# A helical minibinder against a Pab87-related domain

The starting design was a 94-residue helical minibinder that lay with its third and fourth helices against the target, the C-terminal domain of a peptidase S12 Pab87-related protein from *Paraburkholderia phenazinium*.

Target sequence: MPPLRHETPLDPAVLVAYVGHYELRPGVVMMITLQNNQLYAQLTGQNRFPVHPEGERCFFYTIIDAQIIFDVEANGEASWLTHHQNGLDHRAPRIEA

Starting design: FEEFEEIIEEAAEEDFDIDDFIEIIELFAKELEEEEDEEEKKIILFYFSRFLNVMWREYEEYFKRVFEYFKKNAGNEAKEELLAIMKFFIDIFD

Predicted structure:
């Protein structure tokens, strides 16, 4: 099976807006980080996984069949993250960590 | 990788028990250990994630039991990578 998703390159300055902590549920936080113009997603207590843009606000994992969608407010700040996997959406508000 | 697709289809259509899942995970671990090409490893891991989607959807009660079994018995890097993906599922969906 070939990978069906195609990376759409984004300006690194856009990626900075997504960096932060998003709470999926109490005690389970998705940490979004940026290193060398590459976003990473890391759950509490786990290893990080690289994510790649497939649109301005939509990213996909390389080795996991899942996607992340960011909500961005009028002020340019990311406010929510939606984790889409196995036909389900899990929403996580951005928090102060 | 057609063999992984067949395994995933069988898991979605047939009655699997916990020993079947353990055997399949051992197969994924063996293939991952034997593969030297990093791009091919990513494909193996992607198919594993698709297998886990079926396992969680159809056999959720077995998922955590299988995870705990391998956590106690993991002795190599390949199984640790597979366990990391399983833990990711548990933390997302639990």
């Amino acid at each position: 099976m070939p990978p069906l998703r195609h990376e759409t390159p984004l300006d690194p300055a856009v990626l900075v807006a997504y960096v932060g902590h998003y709470e999926l549920r109490p005690g389970v936080v998705m940490m979004i980080t940026l290193q060398n113009n590459q976003l990473y997603a890391q759950l509490t207590g786990q290893n990080r996984f690289p994510v790649h843009p497939e649109g301005e606000r939509c990213f996909f994992y390389t080795i996991i069949d899942a996607q992340i969608i960011f909500d961005v407010e009028a002020n340019g700040e990311a406010s929510w993250l939606t984790h889409h996997q196995n036909g389900l959406d899990h929403r996580a508000p951005r928090i102060e960590a | 990788f057609e063999e992984f697709e067949e395994i995933i289809e069988e898991a979605a259509e047939e009655d699997f028990d916990i020993d079947d899942f353990i055997e399949i995970i051992e197969l994924f671990a063996k293939e991952l250990e034997e593969e030297e090409d990093e791009e091919e490893k990513k494909i193996i891991l992607f198919y594993f994630s698709r297998f886990l989607n079926v396992m969680w959807r159809e056999y959720e009660e077995y998922f955590k039991r299988v995870f705990e079994y391998f956590k106690k018995n993991a002795g190599n890097e390949a199984k640790e990578e597979l366990l990391a993906i399983m833990k990711f599922f548990i933390d997302i969906f639990d």

Binder helix 3 ran along the target loop from Thr62 to Asp65 and reached target Asn86. Helix 4 covered the target's strands, with binder Phe88 set among target Met30, Leu43, Phe49, Tyr61, Ile64 and His83. All structures and effects described here came from prediction, and none was confirmed by experiment.

## The target's N-terminus and strand face

Y47L, in helix 3, left predicted affinity about the same. Binder Tyr47 had packed against target Met1 and hydrogen-bonded to its backbone, whereas leucine made no lasting contact. That hold on the target's N-terminus seemed dispensable, but the working design, the best so far, stayed as it was.

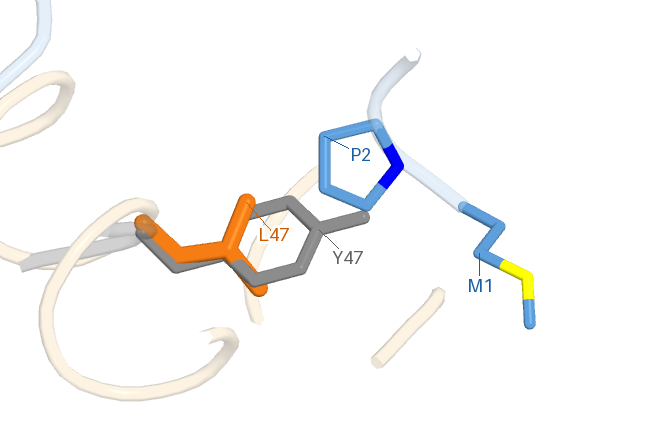
Y47L near target Met1 and Pro2, with the old side chain gray, the new one orange and target residues blue. Here and below, any dashes link polar atoms that lie close in one sampled model; the text follows the consensus of the predictions, so the two can differ.

A84S, in helix 4, came out level in the prediction and was not kept. Alanine and serine both only grazed target Gln46, so the added hydroxyl apparently had little to work with.

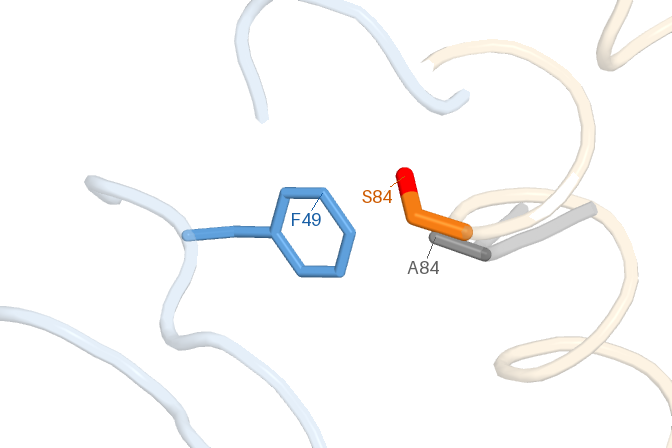
A84S beside target Phe49.

With D91T, also in helix 4, predicted affinity was higher. Like the aspartate, threonine hydrogen-bonded to target Gln46 and, through its backbone, to Arg25, but it also packed against target Val28 and Leu43. Binder Lys87 lost its backbone hydrogen bond to Gln46. A neutral side chain with both a hydroxyl and a methyl probably suited this partly hydrophobic spot better than a carboxylate. This mutant became the working design.

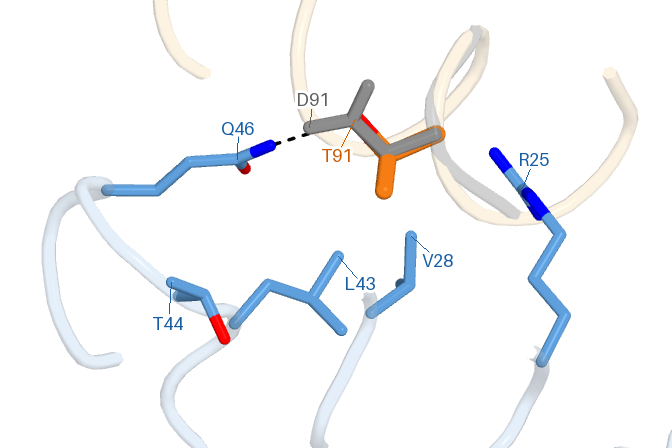
D91T among target Arg25, Val28, Leu43, Thr44 and Gln46.

## The hydrophobic patch and the Asn86 loop

N53L + F88W came out behind in the prediction and was dropped. In helix 3, leucine still packed on target Asn86 but lost the hydrogen bonds that Asn53 had made to Gln85 and Asn86. In helix 4, tryptophan reached target Ala41 and Gln42 while leaving His83. Helix 3 also lost packing on target Thr62 and Ile64. Either the missing polar group or the larger ring could have been responsible.

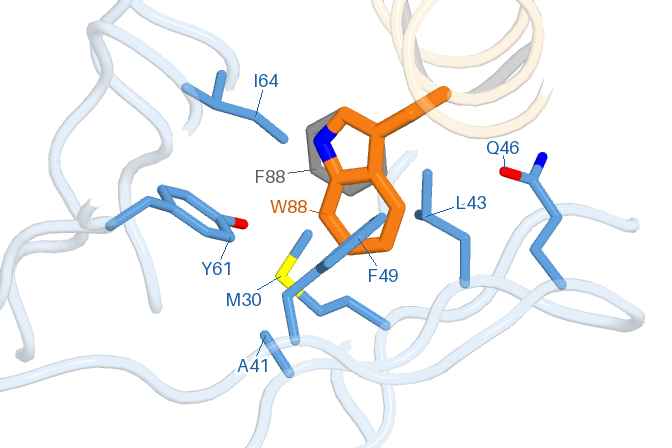
F88W among target Met30, Ala41, Leu43, Gln46, Phe49, Tyr61 and Ile64.

A84S, now tried alongside Thr91, made no appreciable difference to predicted affinity and was set aside. Alanine had brushed target Asn47 and Phe49, and serine added only a faint touch on Gln46.

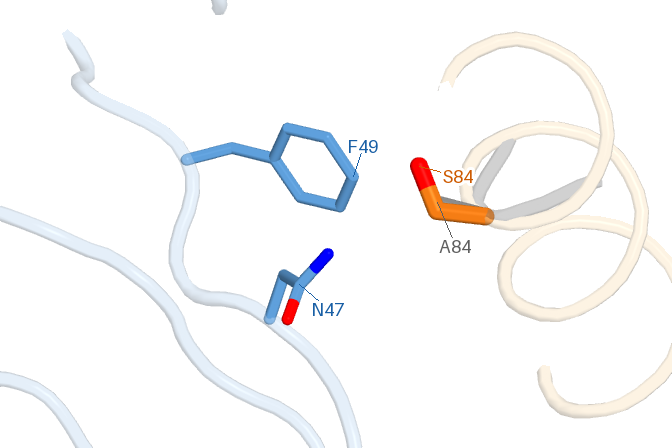
A84S near target Asn47 and Phe49.

Predicted affinity was lower for I90E + T91Q in helix 4. Binder Ile90 had made no stable contact, and glutamate merely skimmed target Arg25. Gln91 kept the bonds to Arg25 and Gln46 and added one to the target's Thr44 backbone, but gave up Val28 and Leu43. Binder Lys87 regained its bond to Gln46, while Phe88 lost target Met30. The new hydrogen bonds may have been poor compensation for hydrophobic packing, though the two mutations could not be separated. Neither was kept.

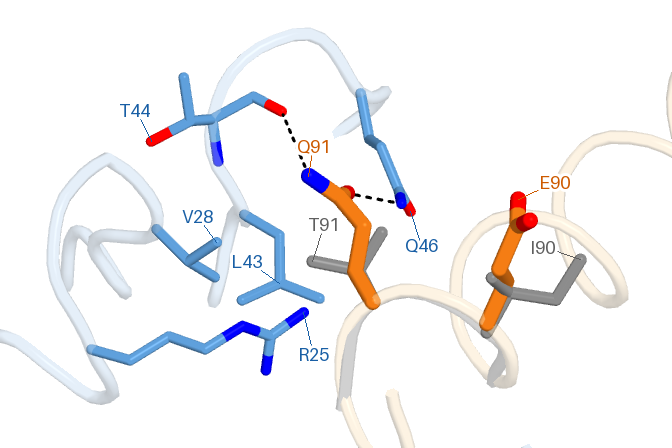
I90E + T91Q with target Arg25, Val28, Leu43, Thr44 and Gln46.

V54A, in helix 3, came out ahead in the prediction and joined the working design. Neither valine nor alanine held a contact with the target, although nearby binder Arg57 began to pack on target Asn86. Alanine favors helices more than valine does and may have let this segment settle, but the contacts offered no firm explanation.

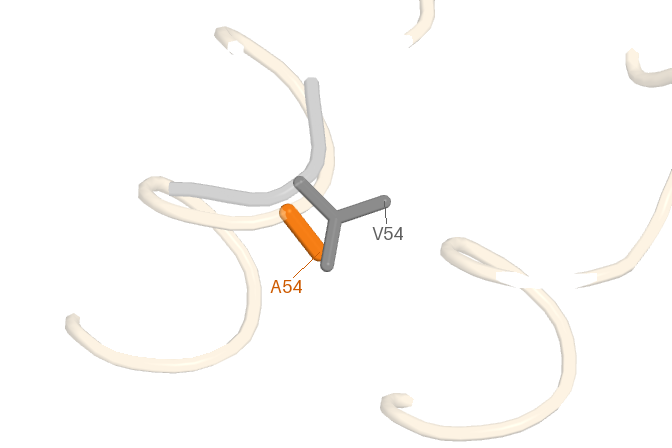
V54A, with no target residue close enough to be drawn.

N53W lowered predicted affinity and was discarded. Tryptophan packed on target Asn86 but, like leucine earlier, lost the hydrogen bonds to Gln85 and Asn86. Binder Lys42 again came off target Thr62, and Phe46 off Ile64, while Arg57 lost a hydrogen bond to Asn86. The recurring pattern suggested that the small, polar Asn53 helped seat helix 3.

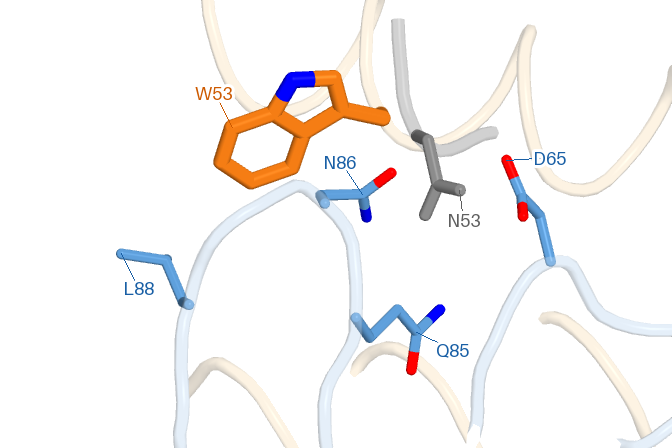
N53W beside target Asp65, Gln85, Asn86 and Leu88.

I92H, in helix 4, fell far behind in the prediction and was rejected. Binder Ile92 had packed against target Leu43, His83 and His90. With histidine the complex could not be modelled reliably, so no new contacts could be read. A flat, polar ring was presumably a poor substitute for a branched hydrocarbon in this recess.

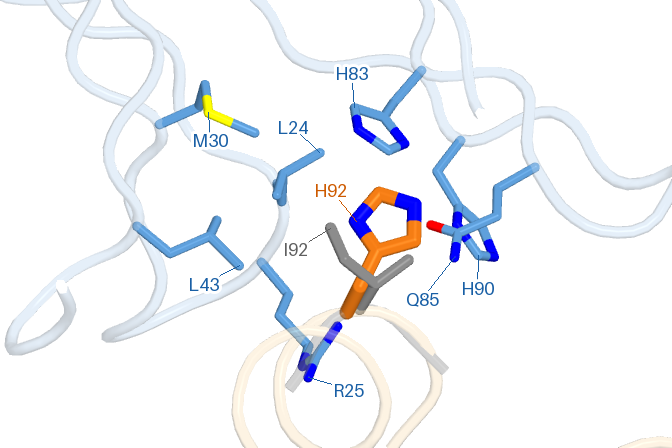
I92H with target Leu24, Arg25, Met30, Leu43, His83, Gln85 and His90.

## The rim and the binder's tail

For E5F, in helix 1, predicted affinity was essentially unchanged, and the glutamate stayed. Although Glu5 had bonded to the target's Met1 backbone in the starting design, neither side chain now engaged the target steadily. Packing of binder Arg57 on target Asn86 and of Thr91 on Val28 disappeared without evident cost.

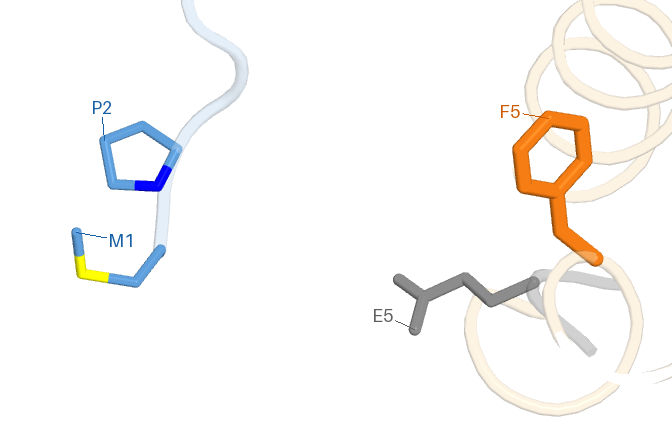
E5F near target Met1 and Pro2.

The helix 4 mutation K87R tied with the working design in the prediction and was not adopted. Both long, positively charged side chains packed against target Gln46, and the guanidinium group found no new partner.

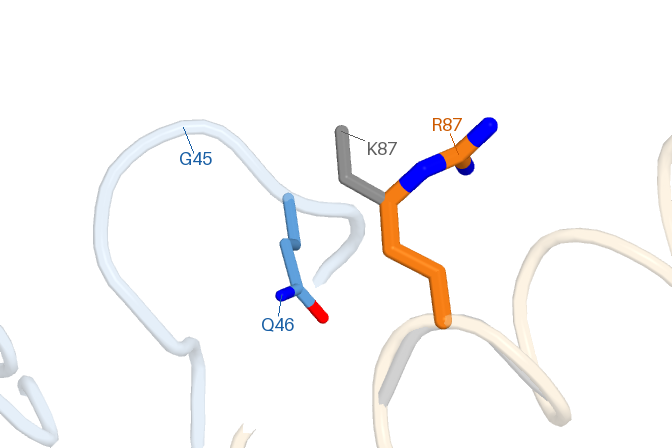
K87R beside target Gly45 and Gln46.

F93N + D94Q also left predicted affinity about where it was and was not carried forward. At the end of helix 4, Phe93 had covered target Gln85, Asn86, Leu88 and His90, while asparagine only brushed the latter pair. Residue 94, in the tail, grazed target Arg25 before and after, and binder Thr91 lost Val28. The aromatic contacts may have mattered less than their extent suggested, unless Gln94 offset their loss.

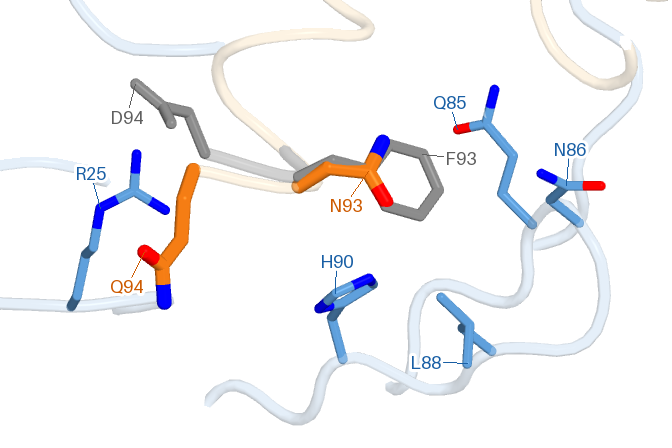
F93N + D94Q with target Arg25, Gln85, Asn86, Leu88 and His90.

Y47F came out even in the prediction, so tyrosine remained. Phenylalanine kept the packing on target Met1 but not Pro2. Elsewhere, binder Asn53 gained a bond to the target's Asp65 backbone and Thr91 lost Val28. As with leucine, the result implied that position 47 contributed little.

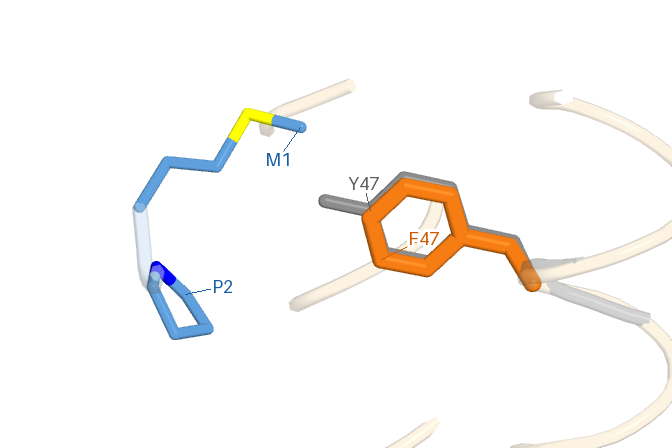
Y47F beside target Met1 and Pro2.

R57Y + A84W gave lower predicted affinity and was dropped. In helix 3, Arg57 had packed on and hydrogen-bonded to target Asn86. Tyrosine bonded to that residue's backbone and extended the packing to target Leu88. Trp84 packed on target Asn47, replacing alanine's light touches on Gln46, Asn47 and Phe49, and binder Thr91 lost Val28. The added contacts did not explain the decline, and neither ring could be blamed alone.

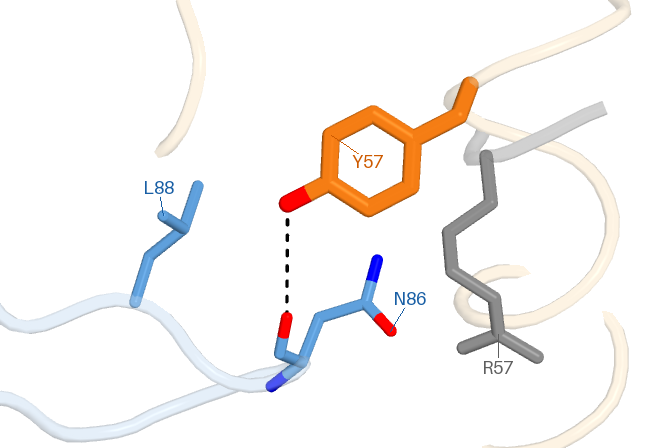
R57Y beside target Asn86 and Leu88.

F89T + D94Q came out ahead in the prediction and became the working design. In helix 4, Phe89 had packed on target Gln85, which threonine scarcely reached. Gln94 now hydrogen-bonded to target Arg25. Binder Asn53 gained packing on Gln85 and a bond to the Asp65 backbone, while Arg57 left Asn86 and Thr91 left Val28. The smaller residue 89 may have made room for Asn53, but neither mutation was tested alone.

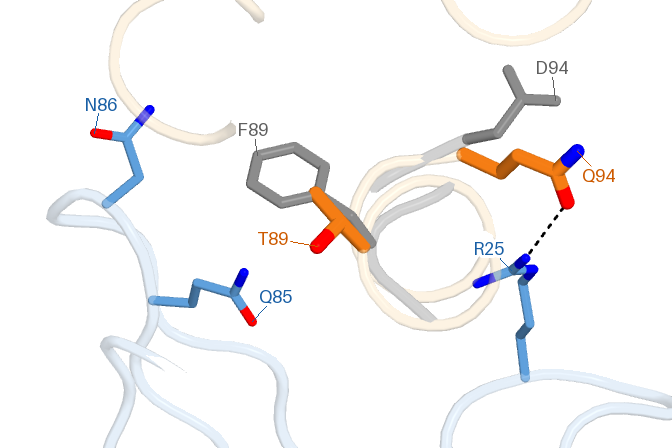
F89T + D94Q with target Arg25, Gln85 and Asn86.

On this background, A84S again produced no clear change in predicted affinity and was not kept. Serine now hydrogen-bonded to target Asn47, where alanine had made only glancing contact. A bond at the rim, competing with water, may have been worth little.

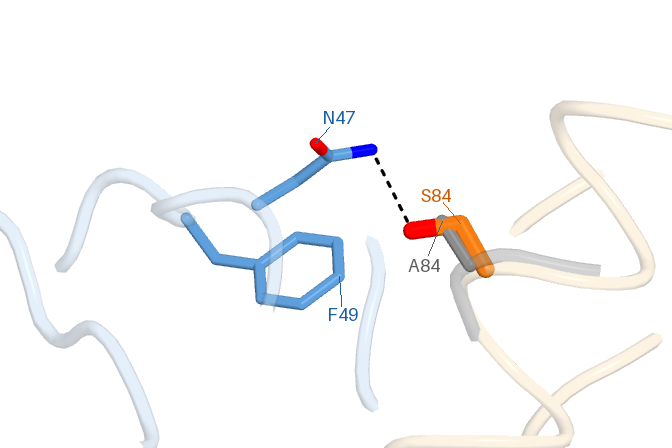
A84S next to target Asn47 and Phe49.

## What the target wants from a binder

The best design carried V54A + D91T + F89T + D94Q. Its predicted affinity was far higher than that of the starting design, and its interface was modelled with confidence.

Final design: FEEFEEIIEEAAEEDFDIDDFIEIIELFAKELEEEEDEEEKKIILFYFSRFLNAMWREYEEYFKRVFEYFKKNAGNEAKEELLAIMKFTITIFQ

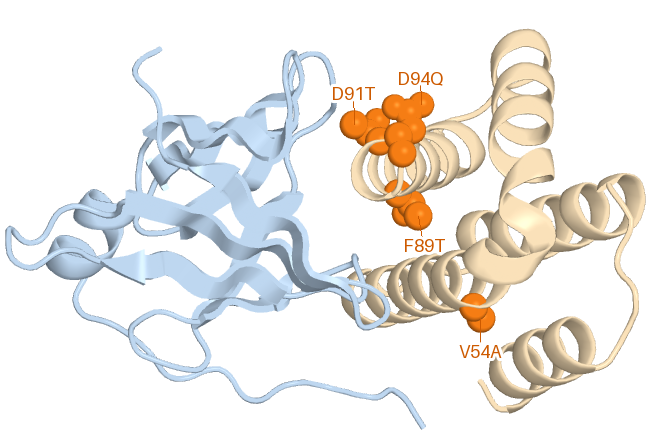
The final complex, with the target pale blue, the binder pale orange and side chains that differ from the start as orange spheres.

The predictions favored a hydrophobic center on helix 4, with binder Phe88 on the patch around target Met30, Phe49 and Tyr61, and aliphatic Ile92 against Leu43, His83 and His90. Beside them, small, neutral Thr91 combined packing on Leu43 with a hydrogen bond to Gln46. Helix 3 held the target's Thr62 to Asp65 loop through Lys42, Leu45, Phe46, Ser49 and Arg50, all left unmutated, and did best with a compact hydrogen-bonding residue, Asn53, at target Gln85 and Asn86. Ala54 was favored just outside the interface, as were Thr89 and Gln94 as a pair.

The predictions argued most strongly against histidine at binder position 92, and also against tryptophan at 53 and aspartate at 91. N53L + F88W, I90E + T91Q and R57Y + A84W were disfavored as combinations. The mutations tried at binder positions 5, 47 and 87, and serine at 84, made little predicted difference.